# A nanobody against a major tropism determinant domain

How does one protein grip a surface made largely of short, polar side chains and exposed backbone? Water already satisfies those groups, so a binder must offer hydrogen bonds in return while covering what nonpolar surface it can reach. That is our problem on the strands and loops of a major tropism determinant N-terminal domain-containing protein from a marine sediment metagenome.

Here is the target: MKTISIRTGGTREGYKELAAGSGISIVENPTDVTISATGGGGGADIKSGNVSIVDGGNSAVTFATAFATTPNAVACFSDNKAAVDVIEIGGISTTGFTIYIKKGHGGQPHTHSVDWIATNAGDP

And here is our starting nanobody: QVQLQESGGGLVQAGGSLRLSCAASGNTSGINFMGWYRQAPGKEREFVAGIINGNLNFADSVKGRFTISRDNAKNTVYLQMNSLKPEDTAVYYCAAHDGSTDEWYWGQGTQVTVSS

Computed backbone of the complex, before any changes:
Amino acid sequence: MKTISIRTGGTREGYKELAAGSGISIVENPTDVTISATGGGGGADIKSGNVSIVDGGNSAVTFATAFATTPNAVACFSDNKAAVDVIEIGGISTTGFTIYIKKGHGGQPHTHSVDWIATNAGDP
Amino acid sequence: QVQLQESGGGLVQAGGSLRLSCAASGNTSGINFMGWYRQAPGKEREFVAGIINGNLNFADSVKGRFTISRDNAKNTVYLQMNSLKPEDTAVYYCAAHDGSTDEWYWGQGTQVTVSS
């Protein structure tokens, strides 16, 4: 049982049990109590990143920590390339997704920097 | 200036495997991409597989069958081609990109022939 002392104006007003709310971890150790945030309260989460992709290729994005529910994702070029290449995404799951770049023309290839955002916090 | 040297091409039966190597030499300090393109007769050169800033990239036609790795100490990229099909027959070119100068460098090409 984890408890805290309650004080008002320097007077102790008793003890309360320490209960973990959503997104809080409470661990009792031999000499202290660790209180940590566990992230993602209420199931909503946002993740983002950057990957480098060559035109005509695809690249997997693997989330460092899985979503609790399948997210939506978007991706966009983050560098200024004069190109007609097209971004597509697919294979969206709780653990990742794939970014594809379709080559839009001939000539020398392009390398692209791609920013992405994924979230399971839907907007009605 | 960057020079690329391919090796490992040849003739193989369908379902077989080959491993290509490409070593880069010269001023490689700005190279952020190394990978492979291929060109079959009468077709445009197409991307196969590459590594850019540590991120692996594959064409859809080879994903799951080909793997790629890089030895940074040797400035060498390796393409392992498994479950080869006749449609993989092409000249394979090593390519490198210097991200700071936006220059592309190409090898001389190595022939891969997959017979049925």
């Amino acid at each position: 049982m984890k408890t805290i002392s309650i004080r008002t104006g320097g007077t102790r007003e008793g003890y309360k049990e320490l209960a973990a709310g959503s997104g809080i971890s409470i661990v009792e150790n031999p000499t202290d109590v660790t209180i940590s945030a566990t992230g993602g309260g209420g199931g909503a989460d946002i993740k983002s990143g950057n990957v480098s992709i060559v035109d005509g290729g695809n690249s997997a994005v693997t989330f460092a920590t899985a979503f609790a529910t399948t997210p939506n994702a978007v991706a966009c070029f983050s560098d200024n390339k004069a190109a007609v290449d097209v971004i597509e995404i697919g294979g969206i799951s709780t653990t990742g997704f794939t970014i594809y770049i379709k080559k839009g023309h001939g000539g020398q290839p392009h390398t692209h920097s791609v920013d992405w955002i994924a979230t399971n916090a839907g907007d009605p | 200036q960057v020079q690329l040297q391919e090796s490992g091409g040849g003739l193989v039966q369908a379902g077989g495997s080959l491993r290509l190597s490409c070593a880069a030499s010269g001023n490689t300090s700005g190279i952020n991409f190394m990978g492979w393109y291929r060109q079959a007769p009468g077709k445009e050169r197409e991307f196969v597989a590459g590594i850019i800033n540590g991120n692996l990239n594959f064409a859809d036609s080879v994903k799951g069958r080909f793997t790629i790795s890089r030895d940074n100490a040797k400035n060498t990229v390796y393409l392992q081609m498994n479950s080869l099909k006749p449609e993989d027959t092409a000249v394979y070119y090593c390519a490198a990109h210097d991200g700071s100068t936006d220059e592309w460098y190409w090898g001389q090409g190595t022939q891969v022939t997959v017979s049925s």

Every structure and outcome we discuss is computed, and none is measured. Numbering runs sequentially along each chain, with no antibody scheme.

At the outset, the binder's CDR2 lies along target S52 to S59, while its CDR3 meets target Q108, P109 and T111. Framework residues help at both patches. A script chooses replacements, always in the binder, and each trial is compared with the best design so far, the incumbent.

## 1. W104->Y

After W104->Y, the binder is predicted to hold the target far more loosely than the incumbent does. In CDR3, W104 rests against target Q108, P109 and T111 and hydrogen-bonds to the P109 backbone. With tyrosine, no reliable complex emerges. Presumably the smaller ring cannot reproduce both the indole's broad face and the placement of its NH. Tryptophan stays.

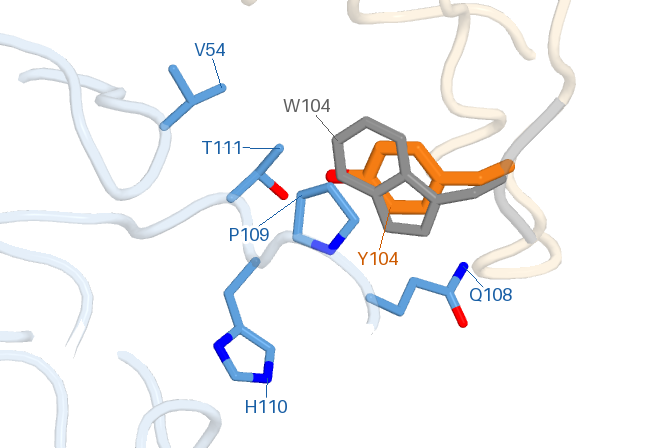
W104->Y near target Q108, P109 and T111, with the old side chain gray, the new one orange and target residues blue. The close-ups each come from a single predicted structure, whose polar contacts are dashed; the description keeps to bonds found in a majority of the models.

## 2. N55->I and A59->Q

The variant with N55->I and A59->Q probably binds worse, by prediction. In CDR2, binder N55 hydrogen-bonds to target S59 and the S52 backbone, whereas isoleucine merely leans on S52. Position 59 only grazes target G56 and N58 with either residue. Unrepaid polar contacts are a plausible cost, though we cannot separate the replacements, and we keep neither.

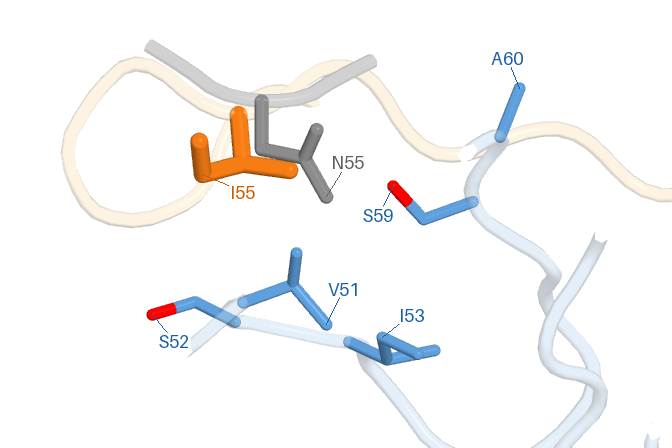
N55->I beside target V51, S52 and S59.

## 3. N57->M and F58->S

N57->M with F58->S, both in CDR2, likely disfavors complex formation in the model. Methionine still touches target I53 and V54, but gives up the asparagine's hydrogen bonds to the backbone of S52 and V54. Serine retains a backbone bond to target N58, yet the main-chain pairing with that residue goes. Binder N55 also releases the S52 backbone. A new salt bridge from binder D102 to target K81 apparently cannot offset this fraying, and the incumbent stands.

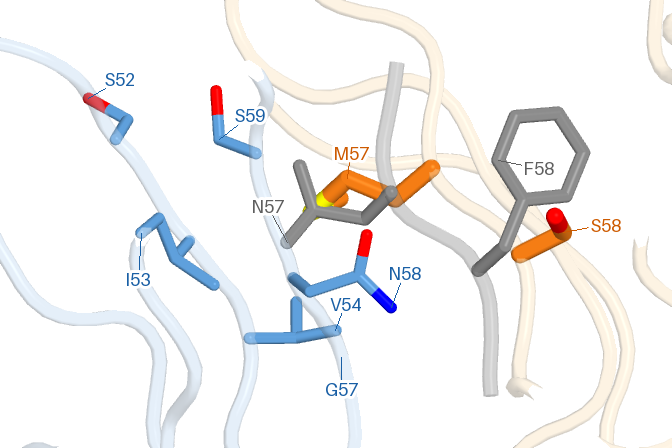
N57->M and F58->S along target S52, I53, V54 and N58.

## 4. F33->G

The interaction made by the F33->G variant is predicted to gain strength over the incumbent. Notice that we have removed a contact: this CDR1 phenylalanine lies on target V54, and glycine makes no lasting contact at all.

Now look at CDR2. Binder I52 reaches target V54, N53 settles against S52, and N55 meets V51. In exchange, N55 loses its bond to target S59, and binder H97 and W104 leave target T111. My inference is that removing the ring lets CDR2 seat better. We carry G33 forward.

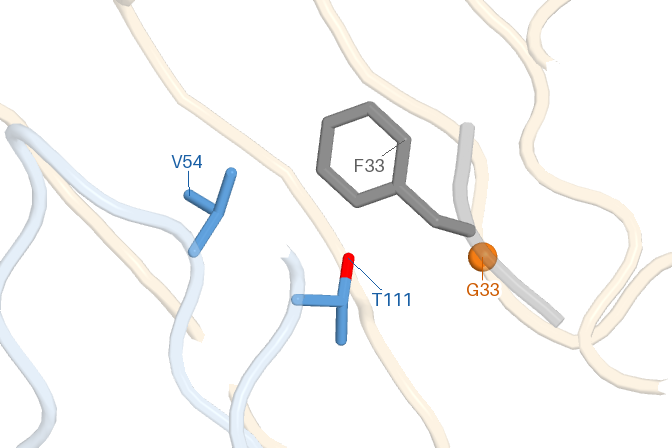
F33->G with target V54 and T111.

## 5. F58->T

We set F58->T against the incumbent, and its computed binding is inferior. Position 58 bonds to target N58 through its backbone, and threonine preserves that. What disappears is the hydrogen bond from framework K63 to target N58. Threonine's branching close to the backbone might disturb the local geometry, but the contacts do not establish a cause. F58 remains.

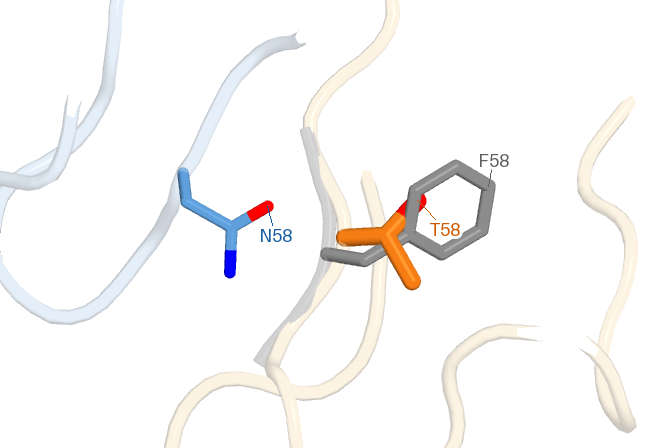
F58->T opposite target N58.

## 6. N55->S and L56->M

N55->S with L56->M is worth a look, because it impairs predicted binding. Binder N55 covers target V51 and S52 and bonds to the S52 backbone, while the shorter serine hardly reaches them. Next door in CDR2, methionine preserves leucine's backbone bond to target S59. That points toward lost reach at 55, without proving it. We discard the pair.

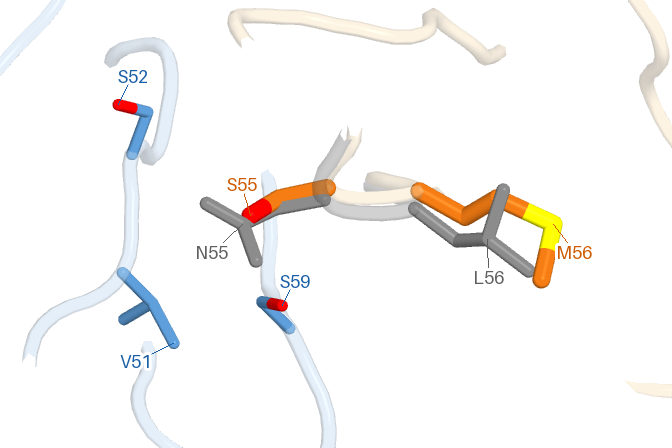
N55->S and L56->M near target V51, S52 and S59.

## 7. N57->F

After N57->F, the modelled grip is far looser than the incumbent's, and the binder finds no convincing placement. Here position 57 changes alone. The asparagine amide bonds to the backbone of target S52 and V54, and a phenyl ring offers more bulk with no donor or acceptor. As with methionine earlier, the likely problem is a strand edge deprived of its polar partner. We retain N57.

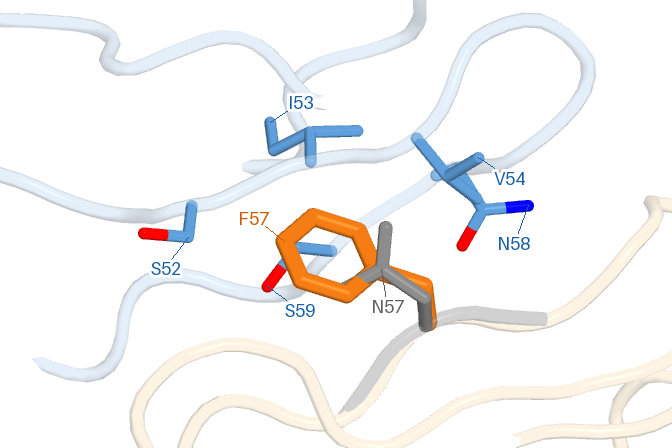
N57->F laid onto the earlier design's pose, beside target S52, I53 and V54.

## 8. I52->L and N55->F

The variant with I52->L and N55->F probably binds better, according to the prediction. Leucine keeps contact with target S52 and T111 and trades V54 for I53. Phenylalanine lies over target V51 and S52, surrendering the asparagine's hydrogen bond. Meanwhile, binder H97 and W104 regain target T111.

So a hydrogen bond at 55 is dispensable in this setting. Perhaps a broad ring repays the loss where isoleucine and serine do not, but each comes with a different companion replacement. The credit belongs to the pair, which becomes the incumbent.

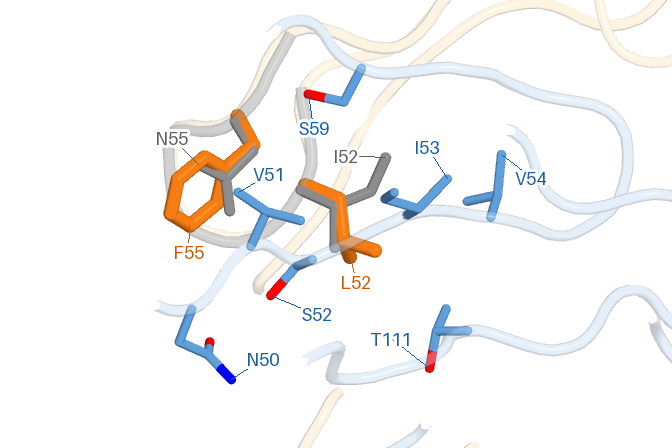
I52->L and N55->F among target V51, S52, I53, V54 and T111.

## 9. F58->V and D102->S

F58->V with D102->S is predicted to strongly disfavor complex formation, and no trustworthy pose remains to inspect. In the incumbent, F58 pairs its backbone with target N58, and D102 in CDR3 just brushes target K81. Valine branches as threonine does, which suggests a shared difficulty, although losing the aspartate could also matter. Neither is kept.

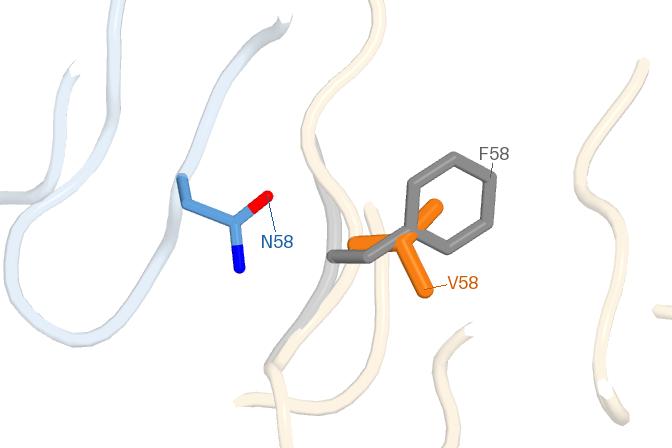
F58->V laid onto the earlier design's pose, next to target N58.

## 10. F58->G and A59->V

With F58->G and A59->V, the computed interaction gains strength over the incumbent. Glycine preserves the backbone bonds to target N58, and valine only skims target G56, G57 and N58. In the framework, F47 regains contact with target G56, and W106 recovers its hydrogen bond to target Q108. Binder D60 loses a salt bridge to target K102, and binder K63 loses its bond to target N58.

That last bond also vanishes with threonine at 58, so its loss alone does not decide the outcome. Glycine's flexibility may ease the backbone pairing, or valine may help position the neighboring framework. We carry both forward.

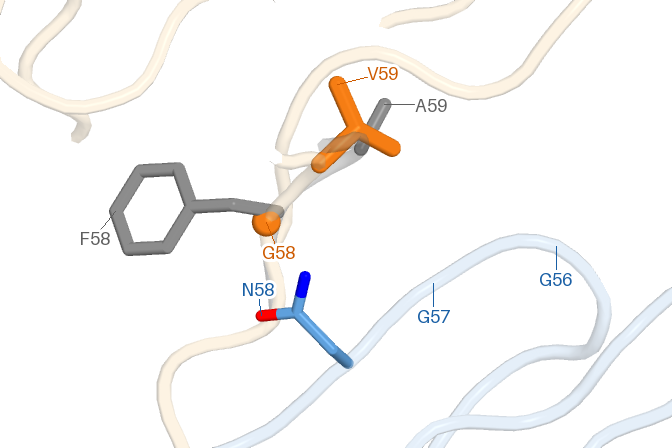
F58->G and A59->V alongside target G56, G57 and N58.

## 11. G30->S and I31->L

When G30->S with I31->L is set against the incumbent, predicted binding is indistinguishable. Neither CDR1 position keeps in touch with the target, before or after. A salt bridge does appear between binder D102 and target K81, but brings no evident advantage. The incumbent stays.

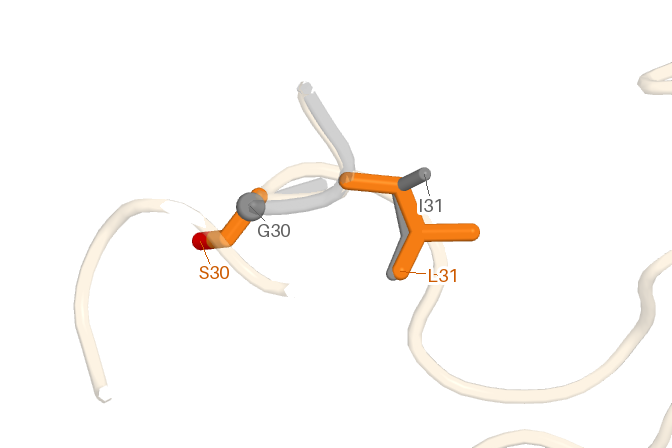
G30->S and I31->L, with no target residue close enough to draw.

## 12. N53->G and L56->P

N53->G with L56->P deserves a look, because it severely impairs modelled binding, leaving the complex without a dependable arrangement. Binder N53 touches and hydrogen-bonds to target S52, and L56 bonds through its backbone to target S59. Glycine removes the amide side chain, while proline removes a backbone NH and constrains the chain. Either could unsettle CDR2, and we take neither.

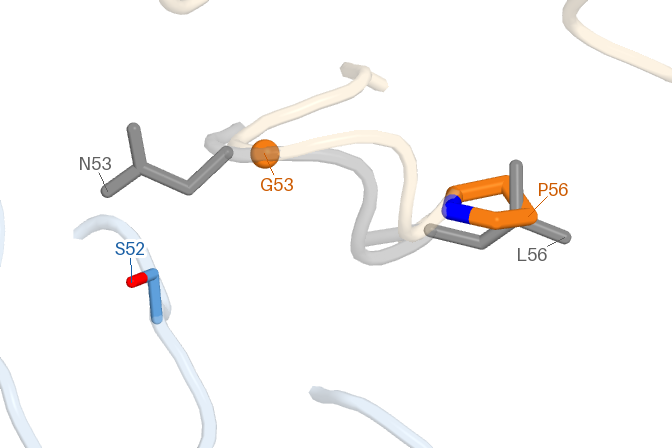
N53->G and L56->P laid onto the earlier design's pose, near target S52.

## 13. L56->Y and D102->L

After L56->Y and D102->L, the binder is expected to hold on far more loosely than the incumbent, with no credible docking. Tyrosine could in principle make L56's backbone bond to target S59, and binder D102 has only a glancing contact with target K81. The contacts therefore do not explain so large a drop. We leave both positions as they are.

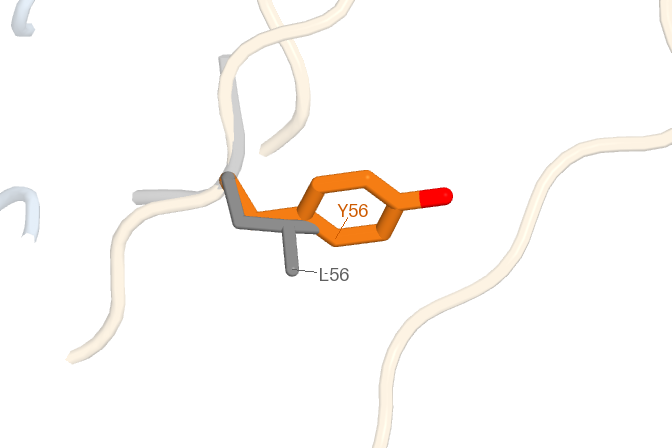
L56->Y laid onto the earlier design's pose, with no target residue close enough to draw.

## 14. F55->L and N57->L

The variant with F55->L and N57->L probably binds far worse, as the prediction cannot settle on a complex. We have removed the ring covering target V51 and S52, along with the amide bonding to the backbone of S52 and V54. Leucine roughly matches asparagine in size, but its side chain cannot hydrogen-bond. That may be enough, though position 55 could contribute. The incumbent holds.

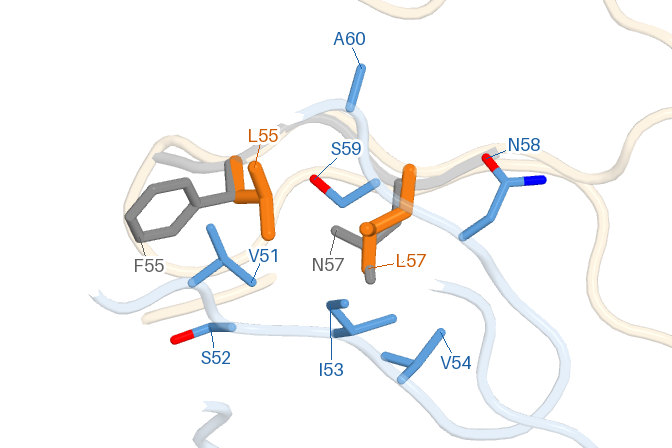
F55->L and N57->L laid onto the earlier design's pose, along target V51, S52, I53 and V54.

## 15. N57->L and D102->W

N57->L with D102->W likely disfavors complex formation, and by a large computed margin. Again the binding mode is unresolved. This time F55 is intact, but the amide facing the target backbone is still missing. That shared loss is the simplest explanation, although a bulky tryptophan replacing the aspartate near target K81 may add trouble of its own. We keep neither.

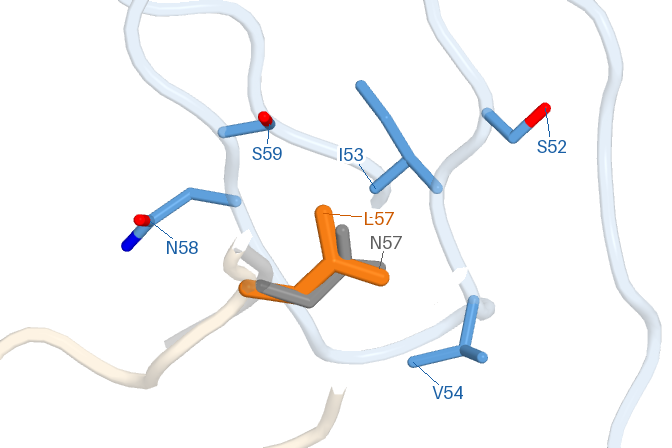
N57->L laid onto the earlier design's pose, beside target S52, I53 and V54.

## 16. G30->S

The interaction made by the G30->S variant is predicted to keep about the strength of the incumbent. Neither glycine nor serine engages the target persistently. Taken with trial 11, this suggests that modest changes in this part of CDR1 matter little. G30 stays.

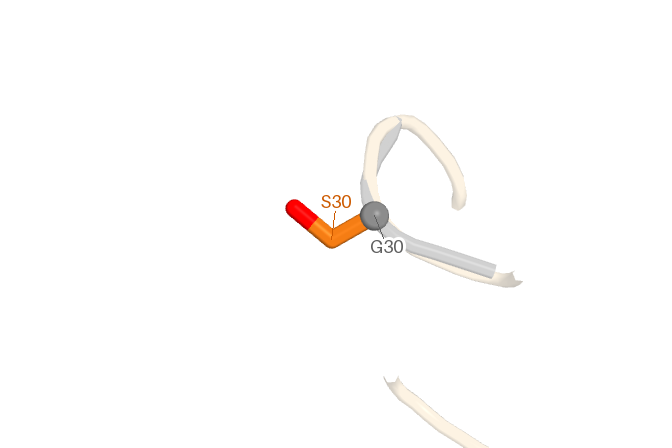
G30->S, with no target residue near enough to be shown.

## What this target wants

Our best design comes from trial 10 and carries F33->G, I52->L, N55->F, F58->G and A59->V. It is predicted to bind far better than the start, with a confidently modelled interface.

Here is its sequence: QVQLQESGGGLVQAGGSLRLSCAASGNTSGINGMGWYRQAPGKEREFVAGILNGFLNGVDSVKGRFTISRDNAKNTVYLQMNSLKPEDTAVYYCAAHDGSTDEWYWGQGTQVTVSS

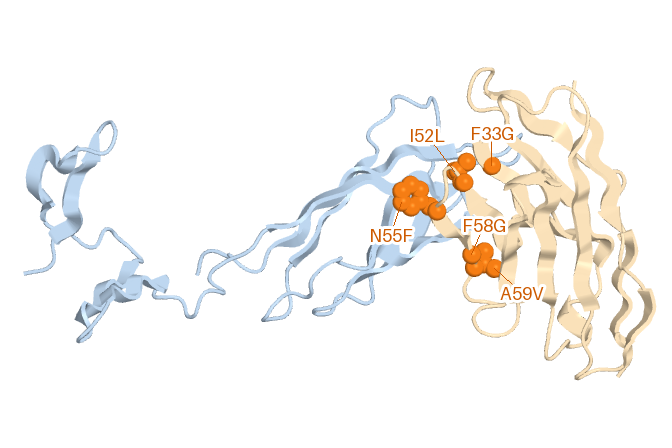
The whole final complex, with the target pale blue, the binder pale orange and side chains that differ from the start as orange spheres.

The predictions favor a CDR2 that satisfies the target's strands. Binder N57 supplies an amide to the backbone of target S52 and V54, N53 bonds to target S52, and the main chain at 56 and 58 bonds to target S59 and N58. Around these, they favor nonpolar cover, with L52 and F55 together spanning target V51 to I53. They also favor less bulk in places: glycine at 33, and glycine at 58 when paired with valine at 59.

At the target's loop, they favor tryptophan over tyrosine at binder 104, against target P109 and T111, with binder Y37, H97 and W106 alongside. Framework F47 covers target V54, G56 and G57, and D60 meets target N58 and Y100, though these supporting residues go untested.

What should we avoid? The predictions argue against nonpolar side chains at 57 and threonine at 58. Valine at 58 is suspect, as is replacing N53, L56 or D102, but that evidence comes only from paired replacements. Above all, they favor preserving the hydrogen bonds from binder 57 and 58 to the target backbone, and fitting nonpolar contact around them.